Engineer: A phenylalanine on a target loop stands out at this site, with binder side chains gathered around it. The target is a bis-aminopropyl spermidine synthase family protein from Bacillus toyonensis.

Target sequence: KNREISVGDIDEELIEYFKNTNKDIEFYNFDVGNEVIEDLRNKYDAIHCDPIDDGRGLDLWLNRANELLKGQKGDLIFLNVSVKRLGNRAVYLQNFLTSLGFYLKEIIHDLSSYKVAEEPYIDEELIKKDLDGIGFSKDTFYNLYIQTDMLVFVRLIDKPTLFPQEYYEIRRKI

Starting minibinder: EIVYDLDEVLEEVDDPPEEDDNTLIIVAQDGDDLYLLIVDRESGTLYIIDINEGSVEEIEAPESLLRLFR

A model of the two together, with the target as the first chain:
């Protein structure tokens, strides 16, 4: 209870904003690769999700977050994604969270960035070679940044029991 | 603090990329110079934009940068 843990690489300025405006938030950092154990289910007021888009789908990340949240009005999801890279998935994201009672309260553009050098599964040597070939120093590899956005969702309607399992499975096909 | 106006930067581009899931924007800092590297996987084009000077270069996107899409 009353756990205020910074999740991922969230900007310290944003953390301070949330603390100043939402004093009693229980914050949780969860690795989506882990199953939600029963002791953790429905224990938290706010979840920060900084998903790695590794083919498992964004809805898995959000399902895990919803399983950890209390299911009450006022639940918060802070989602760190690039809206541009989401493309059509942004529509499905909104539909999915709306079905769970969430409302998109705020999009904070360019709140953070991540270095390409810190991304998994990249070919560092090939990128350095290609940078050199187009006129940049190879050391520019360490100063390549991709900007991300912070989407803030607030639950305005208690978690509904009307959404059947097949509804979630249809959305996951995307 | 990286500040840019994408519309203003793209004014110099004759056939600018669409802002959609086929476009990746990378901010590159090379010493004191700041660039936008815009990868358009649909056309295979890399736009190299010097933010401070406003110059634009269009070249074939290297494979390594095309691999950064998801």
């Amino acid at each position: 209870k009353n756990r205020e843990i910074s999740v991922g690489d969230i900007d310290e300025e944003l953390i301070e904003y949330f603390k100043n405006t939402n004093k009693d938030i229980e914050f949780y950092n969860f690795d989506v690769g882990n199953e939600v154990i029963e002791d953790l289910r429905n224990k938290y007021d706010a979840i920060h999700c900084d998903p790695i888009d590794d083919g498992r789908g964004l809805d898995l990340w959000l399902n895990r977050a919803n399983e950890l949240l209390k299911g009450q009005k006022g639940d918060l999801i802070f989602l760190n994604v690039s809206v541009k890279r989401l493309g059509n998935r942004a529509v499905y994201l909104q539909n999915f969270l709306t079905s769970l009672g969430f409302y998109l309260k705020e999009i904070i553009h360019d709140l953070s960035s991540y270095k390409v050098a810190e991304e998994p599964y990249i070919d560092e040597e090939l990128i350095k070679k290609d940078l050199d070939g187009i006129g940049f120093s190879k050391d520019t590899f360490y100063n390549l940044y991709i900007q991300t956005d912070m989407l803030v969702f607030v639950r305005l309607i208690d978690k509904p029991t009307l959404f059947p399992q097949e509804y979630y499975e249809i959305r996951r096909k995307i | 603090e990286i500040v840019y106006d994408l519309d203003e930067v793209l004014e110099e581009v004759d056939d600018p990329p669409e802002e959609d899931d086929n476009t990746l924007i990378i901010v590159a800092q090379d010493g004191d110079d700041l660039y936008l590297l815009i990868v358009d996987r649909e056309s295979g084009t890399l736009y190299i934009i010097d933010i401070n000077e406003g110059s634009v270069e269009e070249i074939e996107a290297p494979e390594s940068l095309l691999r950064l899409f998801r």

How do they fit together?

Analyst: All structures and effects here are computed predictions, untested by experiment. That phenylalanine, F136, meets binder D30, Y35, L37 and I48. The binder's first strand pairs with target N143 and Y145, its second helix lies against target L126, I127 and D130, and a loop reaches target K84.

Engineer: What do E1Q and R67N do? Binder E1 has no steady partner, and R67 in the second helix grazes target D123 and L126.

Analyst: Predicted affinity is essentially unchanged, so the starting design stays. Q1 hydrogen-bonds to target E13 and N67 loses contact, with no evident net benefit.

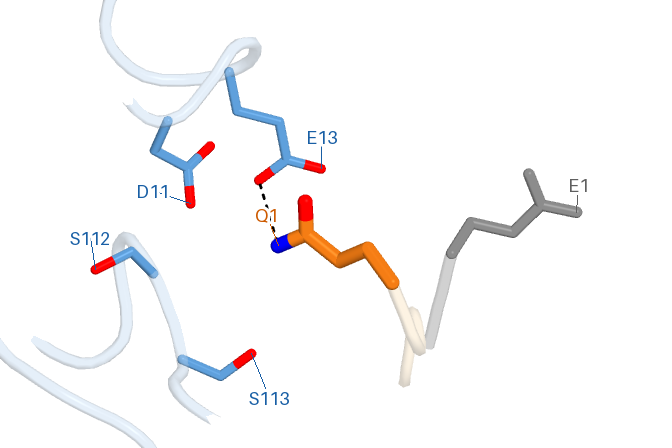
E1Q near target D11, E13, S112 and S113, with the old side chain gray, the new one orange and target residues blue. These views use one predicted model apiece and draw its polar contacts as dashes; the description keeps to bonds found in a majority of the models.

Engineer: How about E19Q, I25M and I26T? Binder E19 forms a salt bridge with target K84. In the first strand, I25 skims target K84, Y145 and I146, while I26 rests on target L144.

Analyst: The predicted effect is strongly negative. The binder shifts, Q19 hydrogen-bonds to K84, M25 only brushes it, and T26 hardly reaches L144. Losing both a charge pair and hydrophobic packing may explain this.

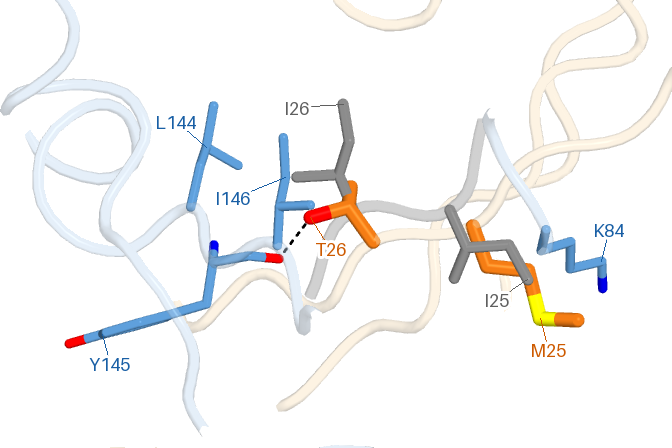
I26T and I25M with target K84, L144, Y145 and I146.

Engineer: And I26V, L46V and S64L? Binder I26 contacts target L144, and third-strand L46 grazes target I134. Helical S64 sits against target L126 and I127 and hydrogen-bonds to D130.

Analyst: This mutant is expected to reduce affinity. V26 still meets L144, but V46 loses contact, and L64 lies against D130 without the hydrogen bonds. Removing serine's hydroxyl is one plausible cost.

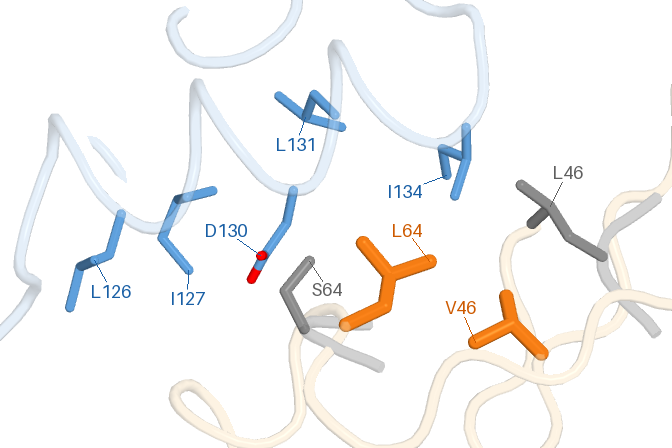
S64L and L46V with target L126, I127, D130 and I134.

Engineer: What about I25L, E63Y and R70K? The old contacts are all light: I25 with target K84, Y145 and I146, helical E63 with target D130, and terminal R70 with target D53, D54 and R85.

Analyst: The predicted effect is neutral, and none is kept. L25 gains a backbone hydrogen bond with target Q147, to no apparent advantage, while Y63 and K70 remain peripheral.

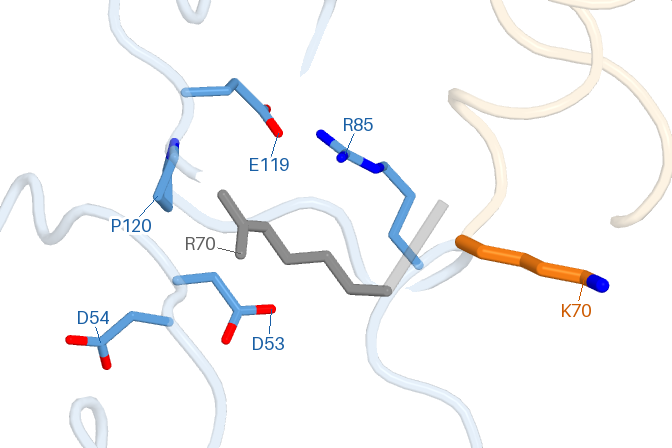
R70K near target D53, D54 and R85.

Engineer: Suppose R70K comes with L46I and R67M, where the old residues just reach target I134, and D123 and L126, respectively?

Analyst: Little change in affinity is expected, so the start remains the best design so far. I46 and M67 have no steady partners, and K70 brushes target I52 and D53. The original faint contacts seem dispensable.

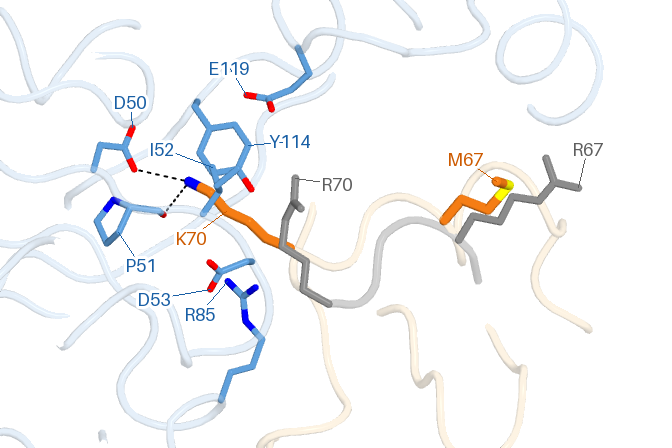
R70K and R67M with target I52, D53, R85 and E119.

Engineer: What happens with E1Q, V3N and D21E? Binder E1 and V3 lack steady contacts, and loop residue D21 skims target K84 and R85.

Analyst: The predicted effect is positive, and all three carry forward. Binder E21 and T23 form backbone hydrogen bonds with target R85, as binder D20 does with K84. Q1 and N3 graze target D110. A better-seated loop may be responsible, though no mutation is isolated.

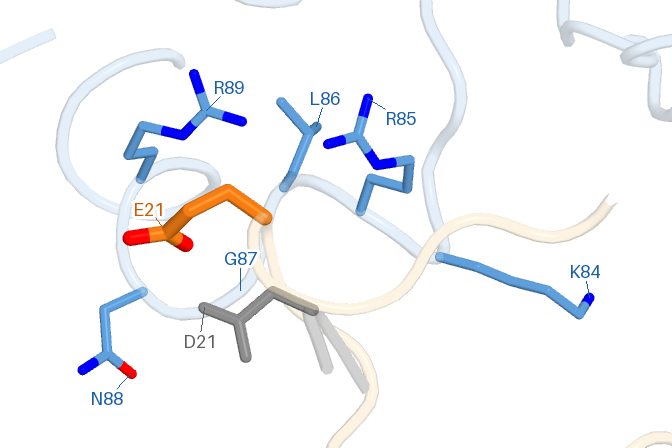
D21E beside target K84, R85, L86 and G87.

Engineer: On that design, what of L24F and Y35M? First-strand L24 leans on target I146, and second-strand Y35 on target F136.

Analyst: Predicted affinity holds about level, and neither is adopted. The binder shifts, F24 meets target K84 and R85, and binder E21 loses its bonds. M35 still covers F136, suggesting that position need not be aromatic.

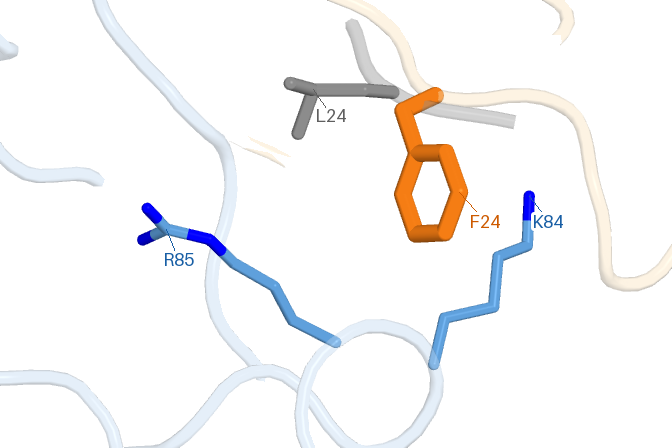
L24F with target K84 and R85.

Engineer: And L24Y, Q29L and R70L? L24 meets target I146, first-strand Q29 pairs its backbone with target N143, and R70 grazes target D54.

Analyst: Together they are expected to reduce affinity. L29 keeps the pairing, L70 has no steady contact, and Y24 moves to target K84 as the binder shifts. The F24 mutant also shifts without penalty, so the cause is unclear.

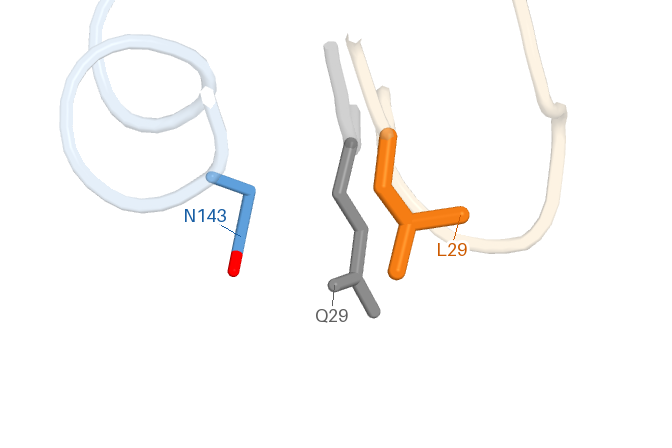
Q29L beside target N143.

Engineer: Take T23W, A28S and Y35R. In the first strand, T23's backbone bonds to target R85, and A28 lightly touches target T140, N143 and L144. Y35 lies on target F136.

Analyst: Here the predicted effect is negative. R35 retains F136 and S28 makes only light contacts, but W23 loses the R85 bond and the binder moves. Bulk beside the loop, or added polarity near F136, could be the cost.

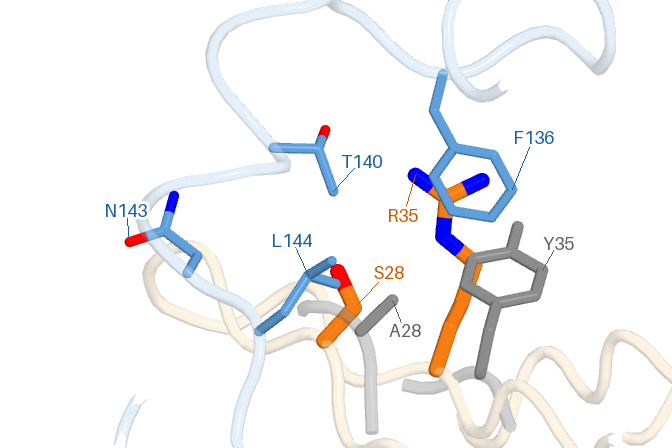
A28S and Y35R with target F136, T140, N143 and L144.

Engineer: What comes of L46K and F69L? L46 grazes target I134, and F69 in the second helix just reaches target R85.

Analyst: This pair is expected to reduce affinity sharply. K46 has no steady partner, L69 still brushes R85, and binder R67 loses a salt bridge with target D123. Since both mutated positions hardly meet the target, the damage may lie in the binder's own packing.

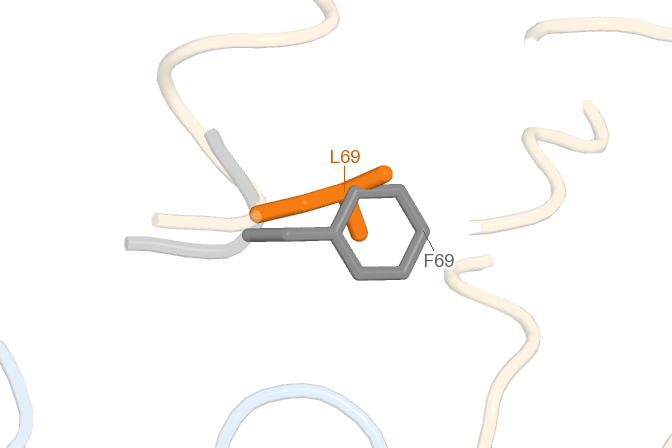
F69L, with no target residue near enough to be drawn.

Engineer: How do L24I, D30S and Y35F fare? L24 contacts target I146. First-strand D30 hydrogen-bonds to target S137 and T140 and, like Y35, touches target F136.

Analyst: They are expected to reduce affinity. F35 keeps its contact, but the binder shifts, I24 scarcely reaches I146, and S30 loses the hydrogen bonds. Serine may be too short to replace that carboxylate, though looser packing at I24 could also contribute.

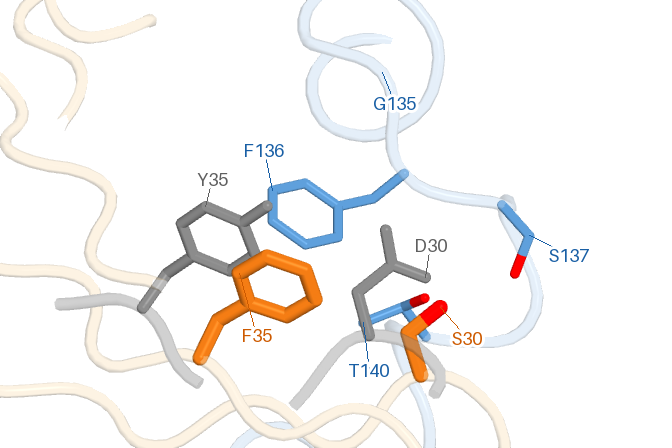
D30S and Y35F with target G135, F136, S137 and T140.

Engineer: What about E21D, T23V and A28L? E21 and T23 make backbone bonds to target R85, while A28 grazes target T140, N143 and L144.

Analyst: The predicted effect is negative. V23 keeps its bond, but D21 does not. L28 presses against target F136, T140 and L144, while binder D30 loses target F136 and S137. Crowding there, or the loop reversion, may outweigh the added packing.

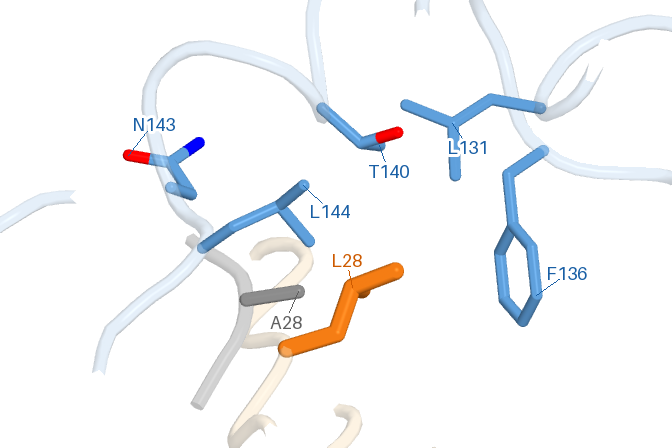
A28L among target F136, T140, N143 and L144.

Engineer: And Y4E, I26V and R70L? Y4, near the binder's N-terminus, rests on target K84, I26 on target L144 and I146, and R70 brushes target D54.

Analyst: This combination is expected to reduce affinity. E4 disengages, V26 loses I146, and L70 grazes target D53. Both I26V mutants fare worse, hinting that isoleucine's extra carbon matters, though each has other mutations.

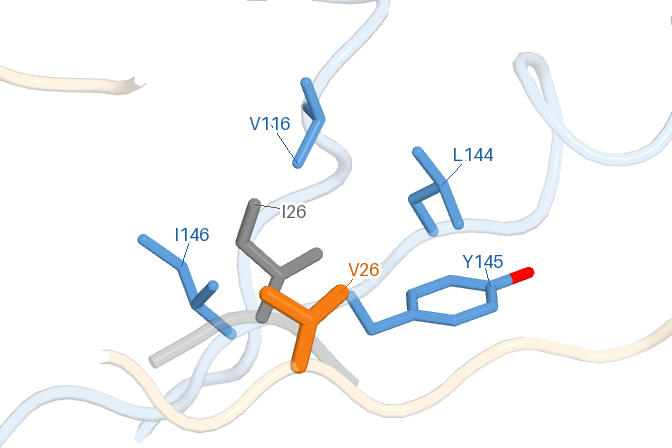
I26V with target V116, L144, Y145 and I146.

Engineer: What do L6Q and D33T do? First-helix L6 skims target K84, and second-strand D33 has no steady partner.

Analyst: Their predicted effect is negative. Neither new residue holds the target. Binder D20 and E21 lose their backbone bonds, but so they do in the neutral F24 mutant, leaving the explanation incomplete.

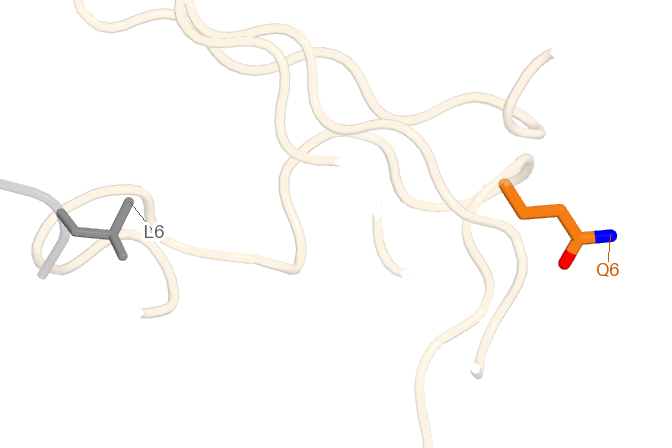
L6Q, with no target residue close enough to draw.

Engineer: How about the loop mutations E19T and E42K? E19 now only grazes target K84 and G87, and E42 has no steady contact.

Analyst: They are expected to enhance affinity, giving a new best design so far. T19 nestles against K84 and hydrogen-bonds to its backbone, while binder D7 gains a salt bridge with it. That arrangement may suit the lysine better, although K42, still without contact, could contribute.

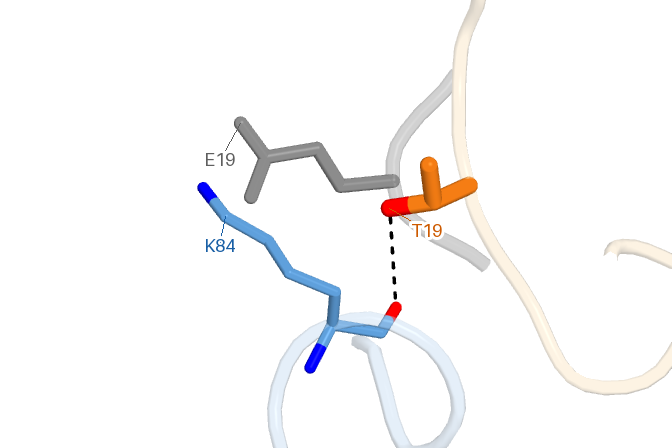
E19T beside target K84.

Engineer: Then L34V, G44R and R67N? Strand residues L34 and G44 lack steady target contacts, and R67 brushes target D123 and L126.

Analyst: The predicted effect is positive, and all are kept. None of the new residues steadily touches the target, so the benefit is presumably indirect. Elsewhere, binder Q1 meets target Y145, and binder N3 bonds to the backbones of target D110 and L111.

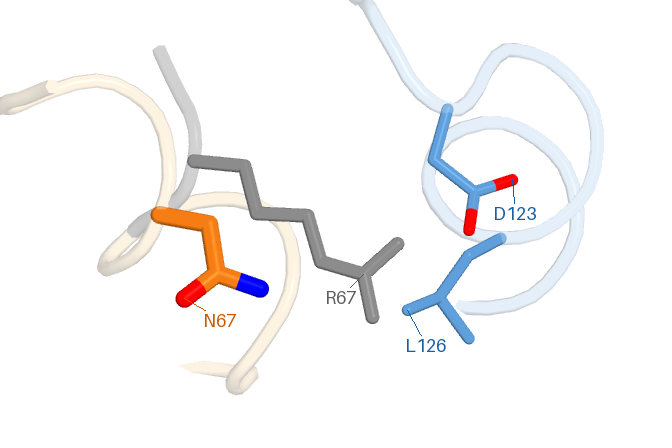
R67N near target D123 and L126.

Engineer: What of L24M, L46K and R70V? L24 lies against target R85 and I146, L46 grazes target I134, and R70 skims target D53 and R56.

Analyst: This mutant is expected to reduce affinity. M24 keeps both partners, V70 brushes target Y121, and K46 has none. Binder I48 loses target F136, so lysine may disturb the neighbouring hydrophobic cluster.

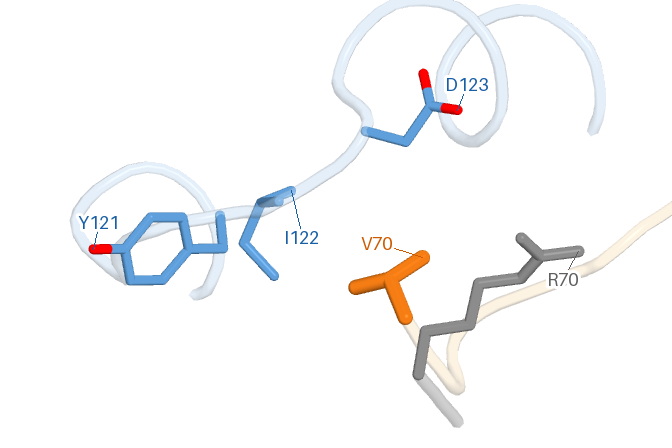
R70V near target Y121, I122 and D123.

Engineer: And L37E with L46F? Second-strand L37 sits against target F136, and L46 lightly touches target I134.

Analyst: The predicted effect is strongly negative. F46 gains packing against I134, while E37 remains against F136. Burying a carboxylate beside that ring is a likely cost, though the mutations are not separated.

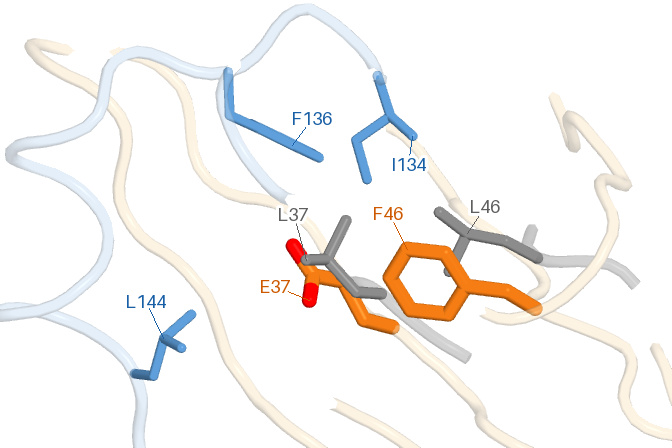
L37E and L46F with target I134, F136 and L144.

Engineer: Which design comes out best overall?

Analyst: The one carrying E1Q, V3N, E19T, D21E, L34V, E42K, G44R and R67N. Its interface is confidently modelled, and the predicted effect relative to the start is strongly positive.

Final sequence: QINYDLDEVLEEVDDPPETDENTLIIVAQDGDDVYLLIVDRKSRTLYIIDINEGSVEEIEAPESLLNLFR

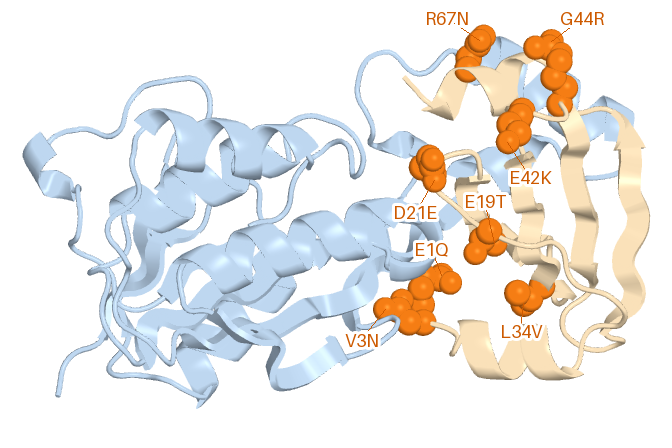
The final complex, with the target pale blue, the binder pale orange and changed side chains as orange spheres.

Engineer: So what does this target want from a binder?

Analyst: The predictions favor a strand that pairs with target N143 and Y145 through binder Q29 and V27, with L24 and I26 covering target I146 and L144. Around target F136, they favor hydrophobic side chains at binder positions 35, 37 and 48, with leucine or isoleucine at 46 and alanine at 28. Binder D30 and S64 supply hydrogen bonds to target T140 and D130. Target K84 and R85 suit an acidic binder D7 and a loop with T19 and E21 that engages their backbones.

The predictions disfavor charge at binder 37 or 46, smaller side chains at 26, and replacing D30 or S64. Because mutations come in groups, each of these preferences remains an inference.